A nanobody interface on a trypanosome autophagy-related protein

A leucine on a strand of the autophagy-related protein from Trypanosoma offers a binder both a backbone to pair with and a nonpolar side chain to lean on. The starting nanobody lays its third complementarity-determining region (CDR3) along this strand, while CDR1 and CDR2 meet a neighbouring helix. All structures and changes in binding described here are computed, and none has been confirmed by experiment.

Target sequence: MPSHYRYQYTRSFAERAKETESARLRYPKHIPILCEPTSAASASTPRDVRLFSTRQQVQRELDCNKFLLPETATVMEFMMALRQRLLLEEGQAVFVFIGNELPPNSACLGDIYARAKDPDGFLYVSYGVENTFG

Starting nanobody: QVQLVESGGGLVQPGGSLRLSCAASGFTSGPTFMGWYRQAPGKQRELVARFYSPSGTAYADSVKGRFTISGDNAKNTVYLQMNSLKPEDTAVYYCNAFSLRLGGTPRLDEYWGQGTQVTVSS

Modelled complex:
């Protein structure tokens, strides 16, 4: 089942392709990643009439949708960067999905980018956050 | 400026031990994670161990059970305790760190120390 990313709804292909082209020119050894929460996490956070949503949580999701990672970095290392950006607490875990699969923690982002990048030049990633595994 | 300062290398007999240290400075909120690589003559640089604060670790198969990585996040320092050393462990050992820069698009950047020689020989 193909993933659906809100960024692809709200930006034209030409806009997205220009962003990745610029990023790759300026940072040729980095991979542009577009990272969004999974549909379940997204559904629980921003909705119409979100009067009770914390502004900080909404802003962190908005701020977290793009990353530049070294092509030599692993999935685990991306997850560490994502945890830091999301300000996750010790009892929270993050998981990432590419193409509806959980990639191995040791997989190299450069290898994943080569096989799974979108035609617009982004590597699209969805993530979930879970509290405490027992 | 970002600096990684390594120490603890040297000459040791087979079966001996060494403890490497790497202190990181110049990071705004400290490195996101740190680790050790090594490069033997004529070989490619390989990961030895990685420390993912607060307690996550990863090791190359060749060093599991003999090497232990640990960290002190308050000091932005990582240690590699190397026990039961073998001649095959002879290499230049490099400290490595990654840090997430938050101005503009978040960007994870990689940093390297200058290396410290470990020689395991009779």

Numbering is sequential along each chain rather than by an antibody scheme. Each candidate is made by mutating the running best, initially the starting nanobody, and is compared with it.

For the R107S variant, the interface is predicted to bind far worse. Arg107 in CDR3 hydrogen-bonds to target Tyr27 and lies against Tyr27, His30 and Leu68, of which serine reaches only the last. The binder's Leu108 and Asp109 also lose their hydrogen bonds to target His30, suggesting that a small polar residue supports this stretch poorly.

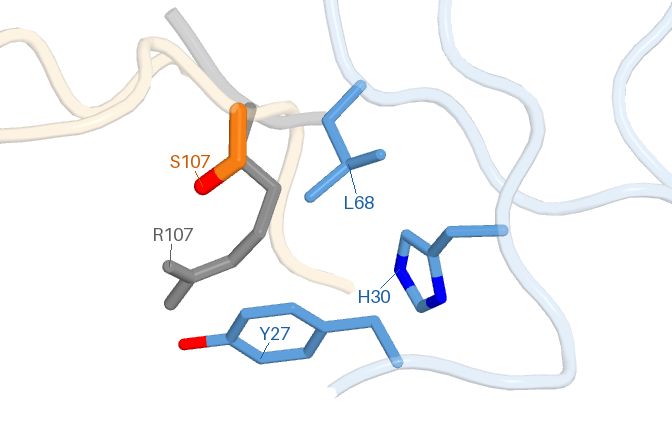
R107S beside target Tyr27, His30 and Leu68, with the old side chain gray, the new one orange and target residues blue. Here and below, any dashes link polar atoms that lie close in one sampled model; the discussion ignores those that don't recur across predictions.

The computed binding call for R50Y with L108I is a large loss. Arg50 in CDR2 forms a salt bridge with target Glu77, while Leu108 in CDR3 pairs with the backbone of target Leu68 and touches Leu69 and Pro70 beside it. The candidate cannot be placed reliably. Tyrosine cannot supply the charge, but either mutation could be responsible.

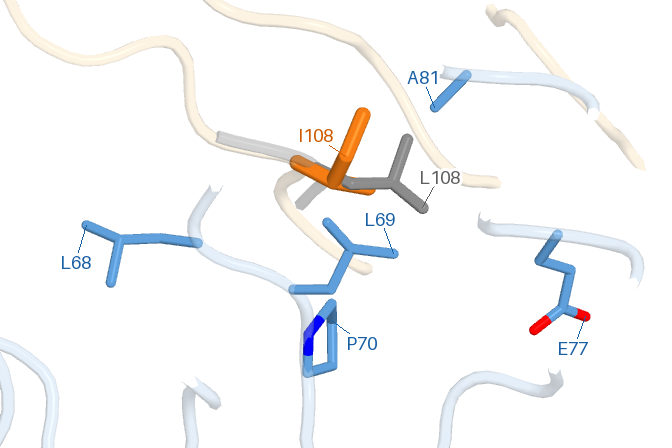
L108I with target Leu68, Leu69, Pro70, Glu77 and Ala81.

With S29F and L100I in place, the binder is expected to fall far short of the running best. Ser29 in CDR1 has no stable contact, whereas Leu100 in CDR3 rests on Ala81, Gln84 and Arg85 of the target helix. Branching nearer the backbone may spoil that fit, although no dependable structure emerges and the two effects cannot be separated.

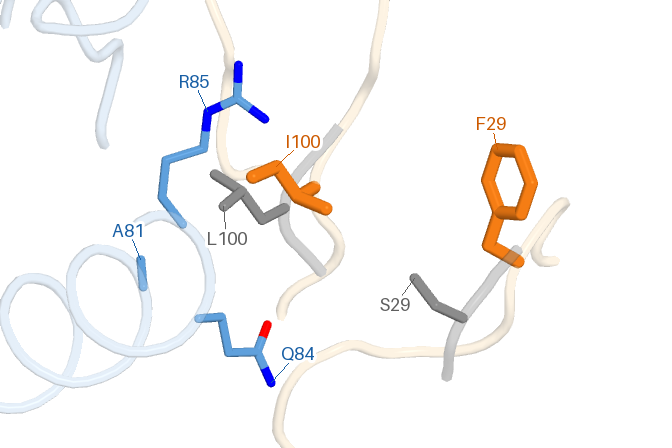
L100I and S29F with target Ala81, Gln84 and Arg85.

The candidate combining L102W and L108G is predicted to bind much worse. Leu102 in CDR3 only grazes target Arg85, and tryptophan settles against target Cys64, Phe67 and Arg85. Binder Gly108 retains the backbone hydrogen bonds but gives up the packing on target Leu69 and Pro70. The nanobody also shifts and loses contacts with target Gln84, so the added aromatic surface apparently fails to compensate.

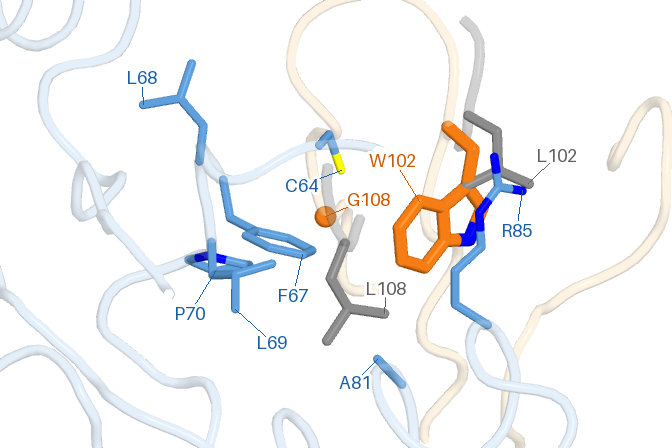
L108G and L102W with target Cys64, Phe67, Leu69, Pro70 and Arg85.

For D109S with E110D, the prediction is a heavy loss. In CDR3, Asp109 hydrogen-bonds to target His30 and Glu110 brushes target Thr72. Both side chains become shorter and one loses its charge, but without a trustworthy model of the complex the cause remains open.

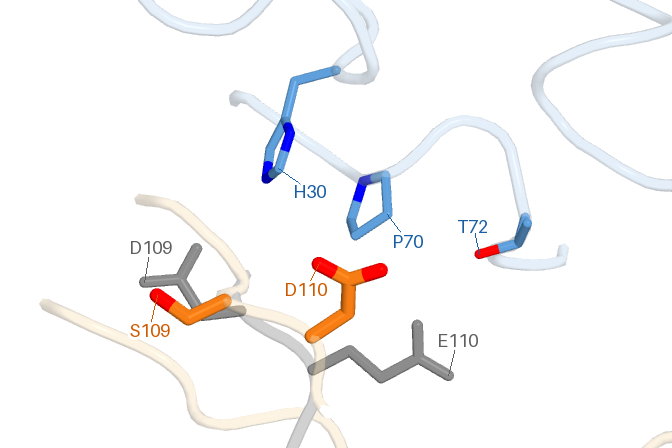
D109S and E110D with target His30, Pro70 and Thr72.

Carrying Y52T and L100N, the binder is expected to underperform the running best by a wide margin. Tyr52 in CDR2 covers target Met76, Glu77 and Met80 and hydrogen-bonds to the glutamate. Threonine lacks that reach, and asparagine makes binder position 100 polar. Both could loosen the hold on the helix, though the new contacts cannot be assigned.

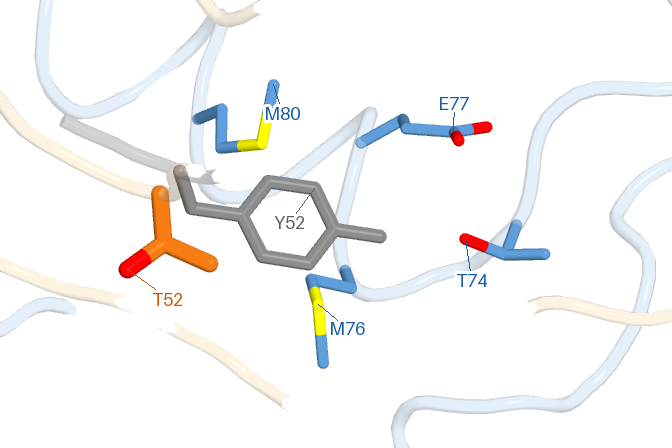
Y52T with target Thr74, Met76, Glu77 and Met80.

For the R107Y variant, modelled binding is far weaker, and no credible arrangement is found. A rigid ring may fit poorly where the flexible arginine lies among target Tyr27, His30 and Leu68.

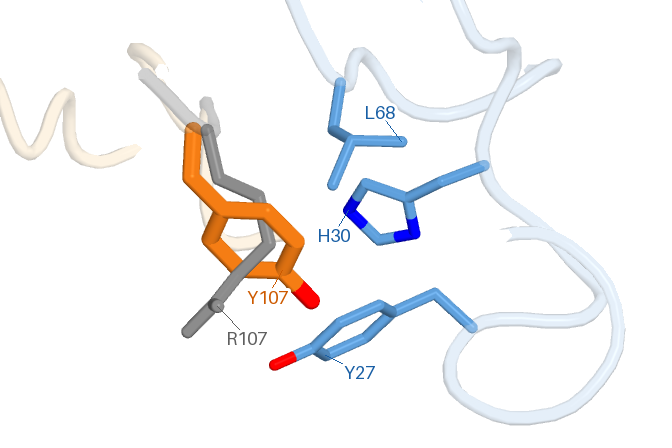
R107Y with target Tyr27, His30 and Leu68.

The computed call for L100F is a large loss, with the nanobody's placement uncertain. Phenylalanine is as nonpolar as the leucine it replaces, so the surface formed by target Ala81, Gln84 and Arg85 probably selects for shape too.

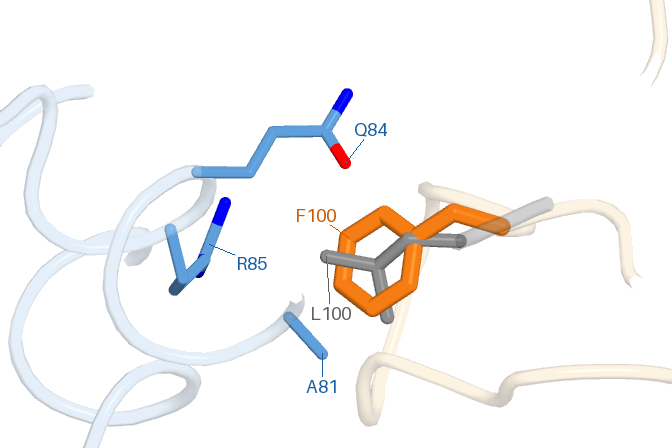
L100F with target Ala81, Gln84 and Arg85.

With P106N in place, the binder is predicted to outbind the running best. Pro106 in CDR3 contacts target Phe67 and pairs with the backbone of target Leu68. Asparagine preserves both interactions and supplies the backbone NH that proline lacks, extending the pairing to target Lys66. Its side chain also hydrogen-bonds to the Lys66 backbone and to target Arg85. These additions plausibly outweigh the lost bond between binder Asp109 and target His30, and P106N is carried forward.

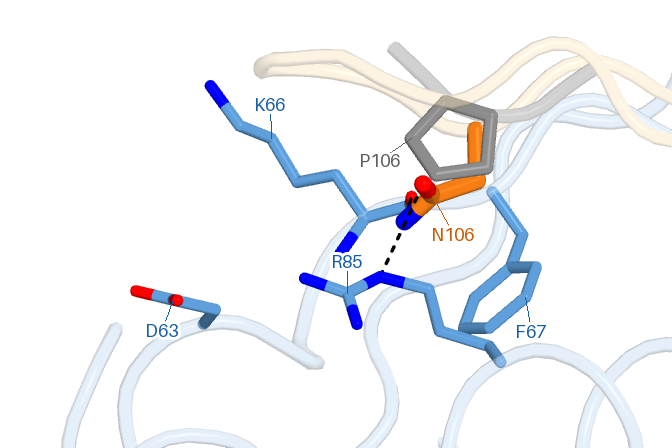
P106N with target Asp63, Lys66, Phe67 and Arg85.

The L100R variant is predicted to bind far worse than this new running best. Its contacts cannot be resolved, but exchanging leucine's compact packing for a long, positive side chain near target Arg85 is likely to be unfavourable.

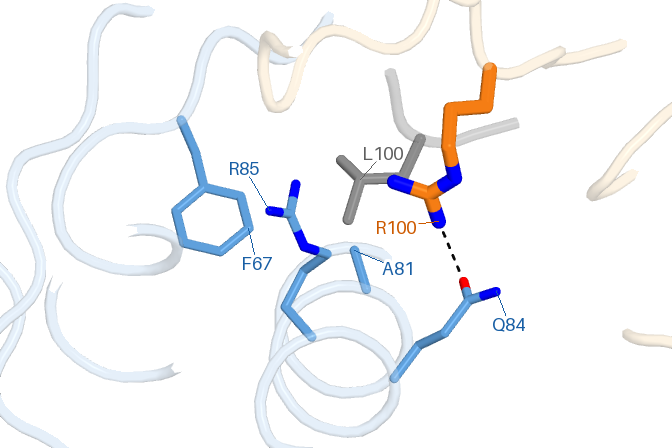
L100R with target Phe67, Ala81, Gln84 and Arg85.

For T105W, the computed call is essentially no change. Thr105 in CDR3 lies on target Lys66, Phe67 and Leu68, and tryptophan additionally reaches target Glu19, Ala23, Pro32 and Phe122. The contacts do not explain why this broader footprint brings no benefit. Threonine stays.

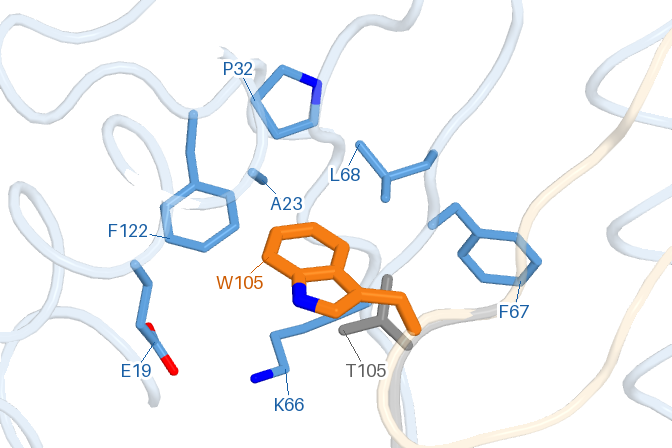
T105W with target Glu19, Ala23, Pro32, Lys66, Phe67, Leu68 and Phe122.

With T32Y, the binder is expected to trail the running best. Thr32 in CDR1 touches target Met80 and hydrogen-bonds to target Gln84, whereas tyrosine makes no lasting contact, perhaps because it is too large to sit against the helix. Some contacts appear elsewhere, but binder Leu100 leaves target Arg85.

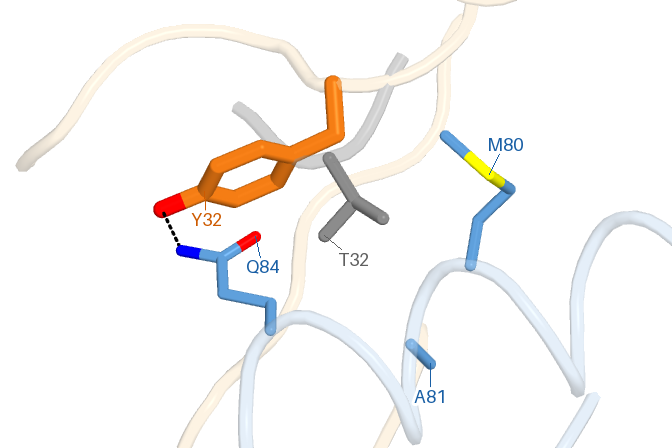
T32Y with target Met80, Ala81 and Gln84.

For the candidate with G56I and R107V, the interface is predicted to bind better. Ile56 in CDR2 just reaches target Met76, where glycine has no stable contact. Binder Val107 keeps the packing on target Tyr27 and Leu68 but loses arginine's hydrogen bond and its contact with target His30, while binder Arg101 now bonds to Tyr27. Arginine at 107 is thus dispensable in this setting, although neither mutation can be credited alone. Both are carried forward.

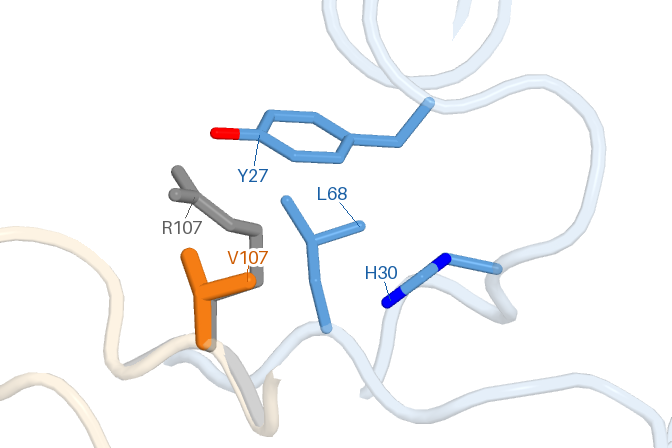
R107V with target Tyr27, His30 and Leu68.

The predicted result for R50N with N106V is a loss. Binder Asn50 reduces the salt bridge with target Glu77 to a hydrogen bond. Binder Val106 maintains the strand pairing and the packing on target Phe67 and Arg85, but its side chain cannot bond to the backbone of target Lys66. Either lost interaction could account for the decline.

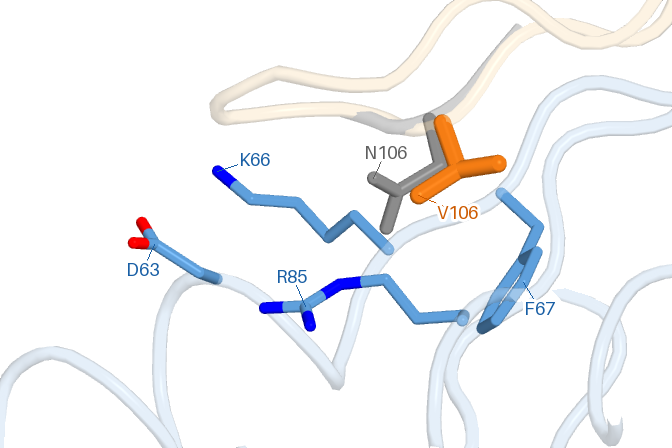
N106V with target Asp63, Lys66, Phe67 and Arg85.

With T32V in place, the binder is expected to surpass the running best. Replacing a hydroxyl with a methyl group removes the hydrogen bond to target Gln84 but extends the packing from target Met80 to Ala81, and the backbone of binder Gly30 now bonds to Gln84. This patch seems to suit a nonpolar residue of threonine's size, and T32V is kept.

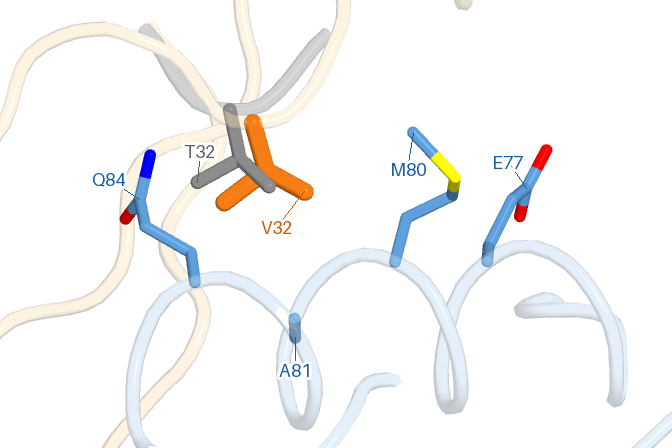
T32V with target Glu77, Met80, Ala81 and Gln84.

The V32A variant is modelled to bind worse. Alanine lets go of target Met80 and Ala81 and only skims target Gln84, which loses its bond to binder Gly30. A single methyl group is presumably too little to fill the space.

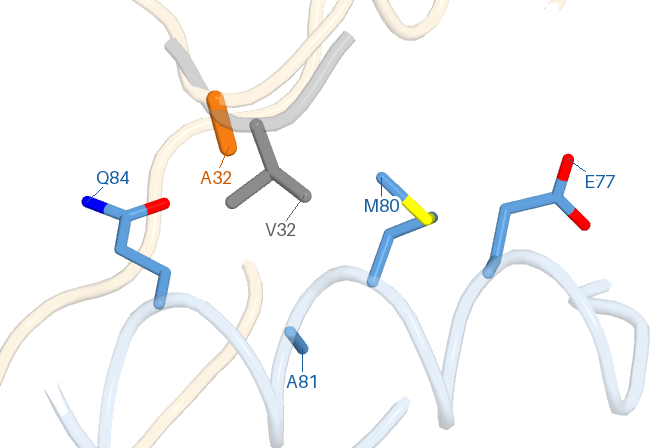
V32A with target Glu77, Met80, Ala81 and Gln84.

The computed call for F33H is a loss. Phe33 in CDR1 rests against target Glu77, and histidine keeps that contact while adding a hydrogen bond. However, binder Tyr52 no longer packs against the glutamate, and the new bond may not repay this or the cost of burying a more polar ring.

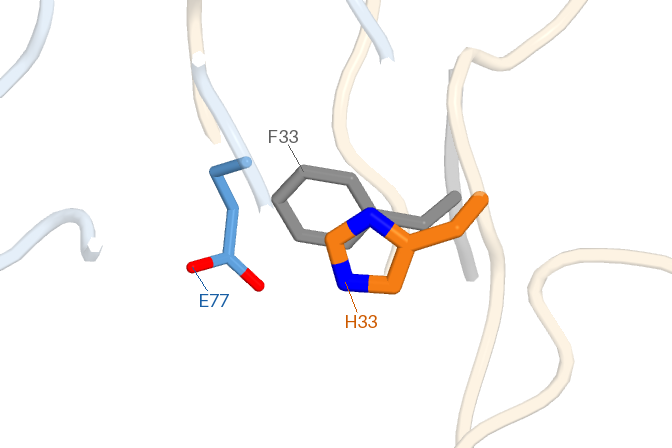
F33H with target Glu77.

The best design overall combines T32V, G56I, P106N and R107V. It is predicted to bind far better than the starting nanobody, and its interface is modelled with confidence.

Final sequence: QVQLVESGGGLVQPGGSLRLSCAASGFTSGPVFMGWYRQAPGKQRELVARFYSPSITAYADSVKGRFTISGDNAKNTVYLQMNSLKPEDTAVYYCNAFSLRLGGTNVLDEYWGQGTQVTVSS

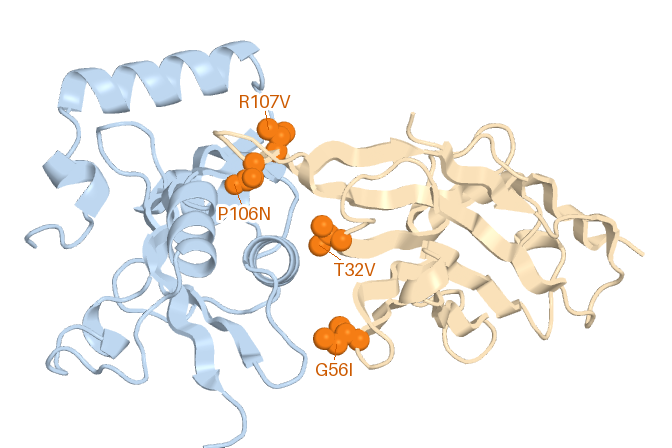
The final complex, with the target pale blue, the binder pale orange and side chains that differ from the start as orange spheres.

The predictions favour a CDR3 that pairs with the target strand at Lys66 and Leu68 through the backbones of binder residues 106 and 108. Asparagine suits position 106, where in the final model it also bonds to target Arg85 and the backbones of target Asp63 and Lys66. Binder Leu108 covers target Leu69 and Pro70, and position 107 appears to need packing on target Tyr27 and Leu68, which valine provides while binder Arg101 bonds to the tyrosine.

Against the target helix, the favoured binder has leucine at 100 and valine at 32, both touching target Ala81, and isoleucine at 56 on target Met76. Its Arg50, Tyr52 and Phe33 surround target Glu77 with a positive charge and aromatic rings. The predictions argue against replacing Leu100, against a much larger or smaller residue at 32, against histidine at 33, and against serine or tyrosine at 107. They also suggest caution at 50, 52, 108 and 109, although these positions are mutated only in pairs. Extra bulk at 105 brings no expected gain, so close fit and backbone pairing seem to matter more here than a larger footprint.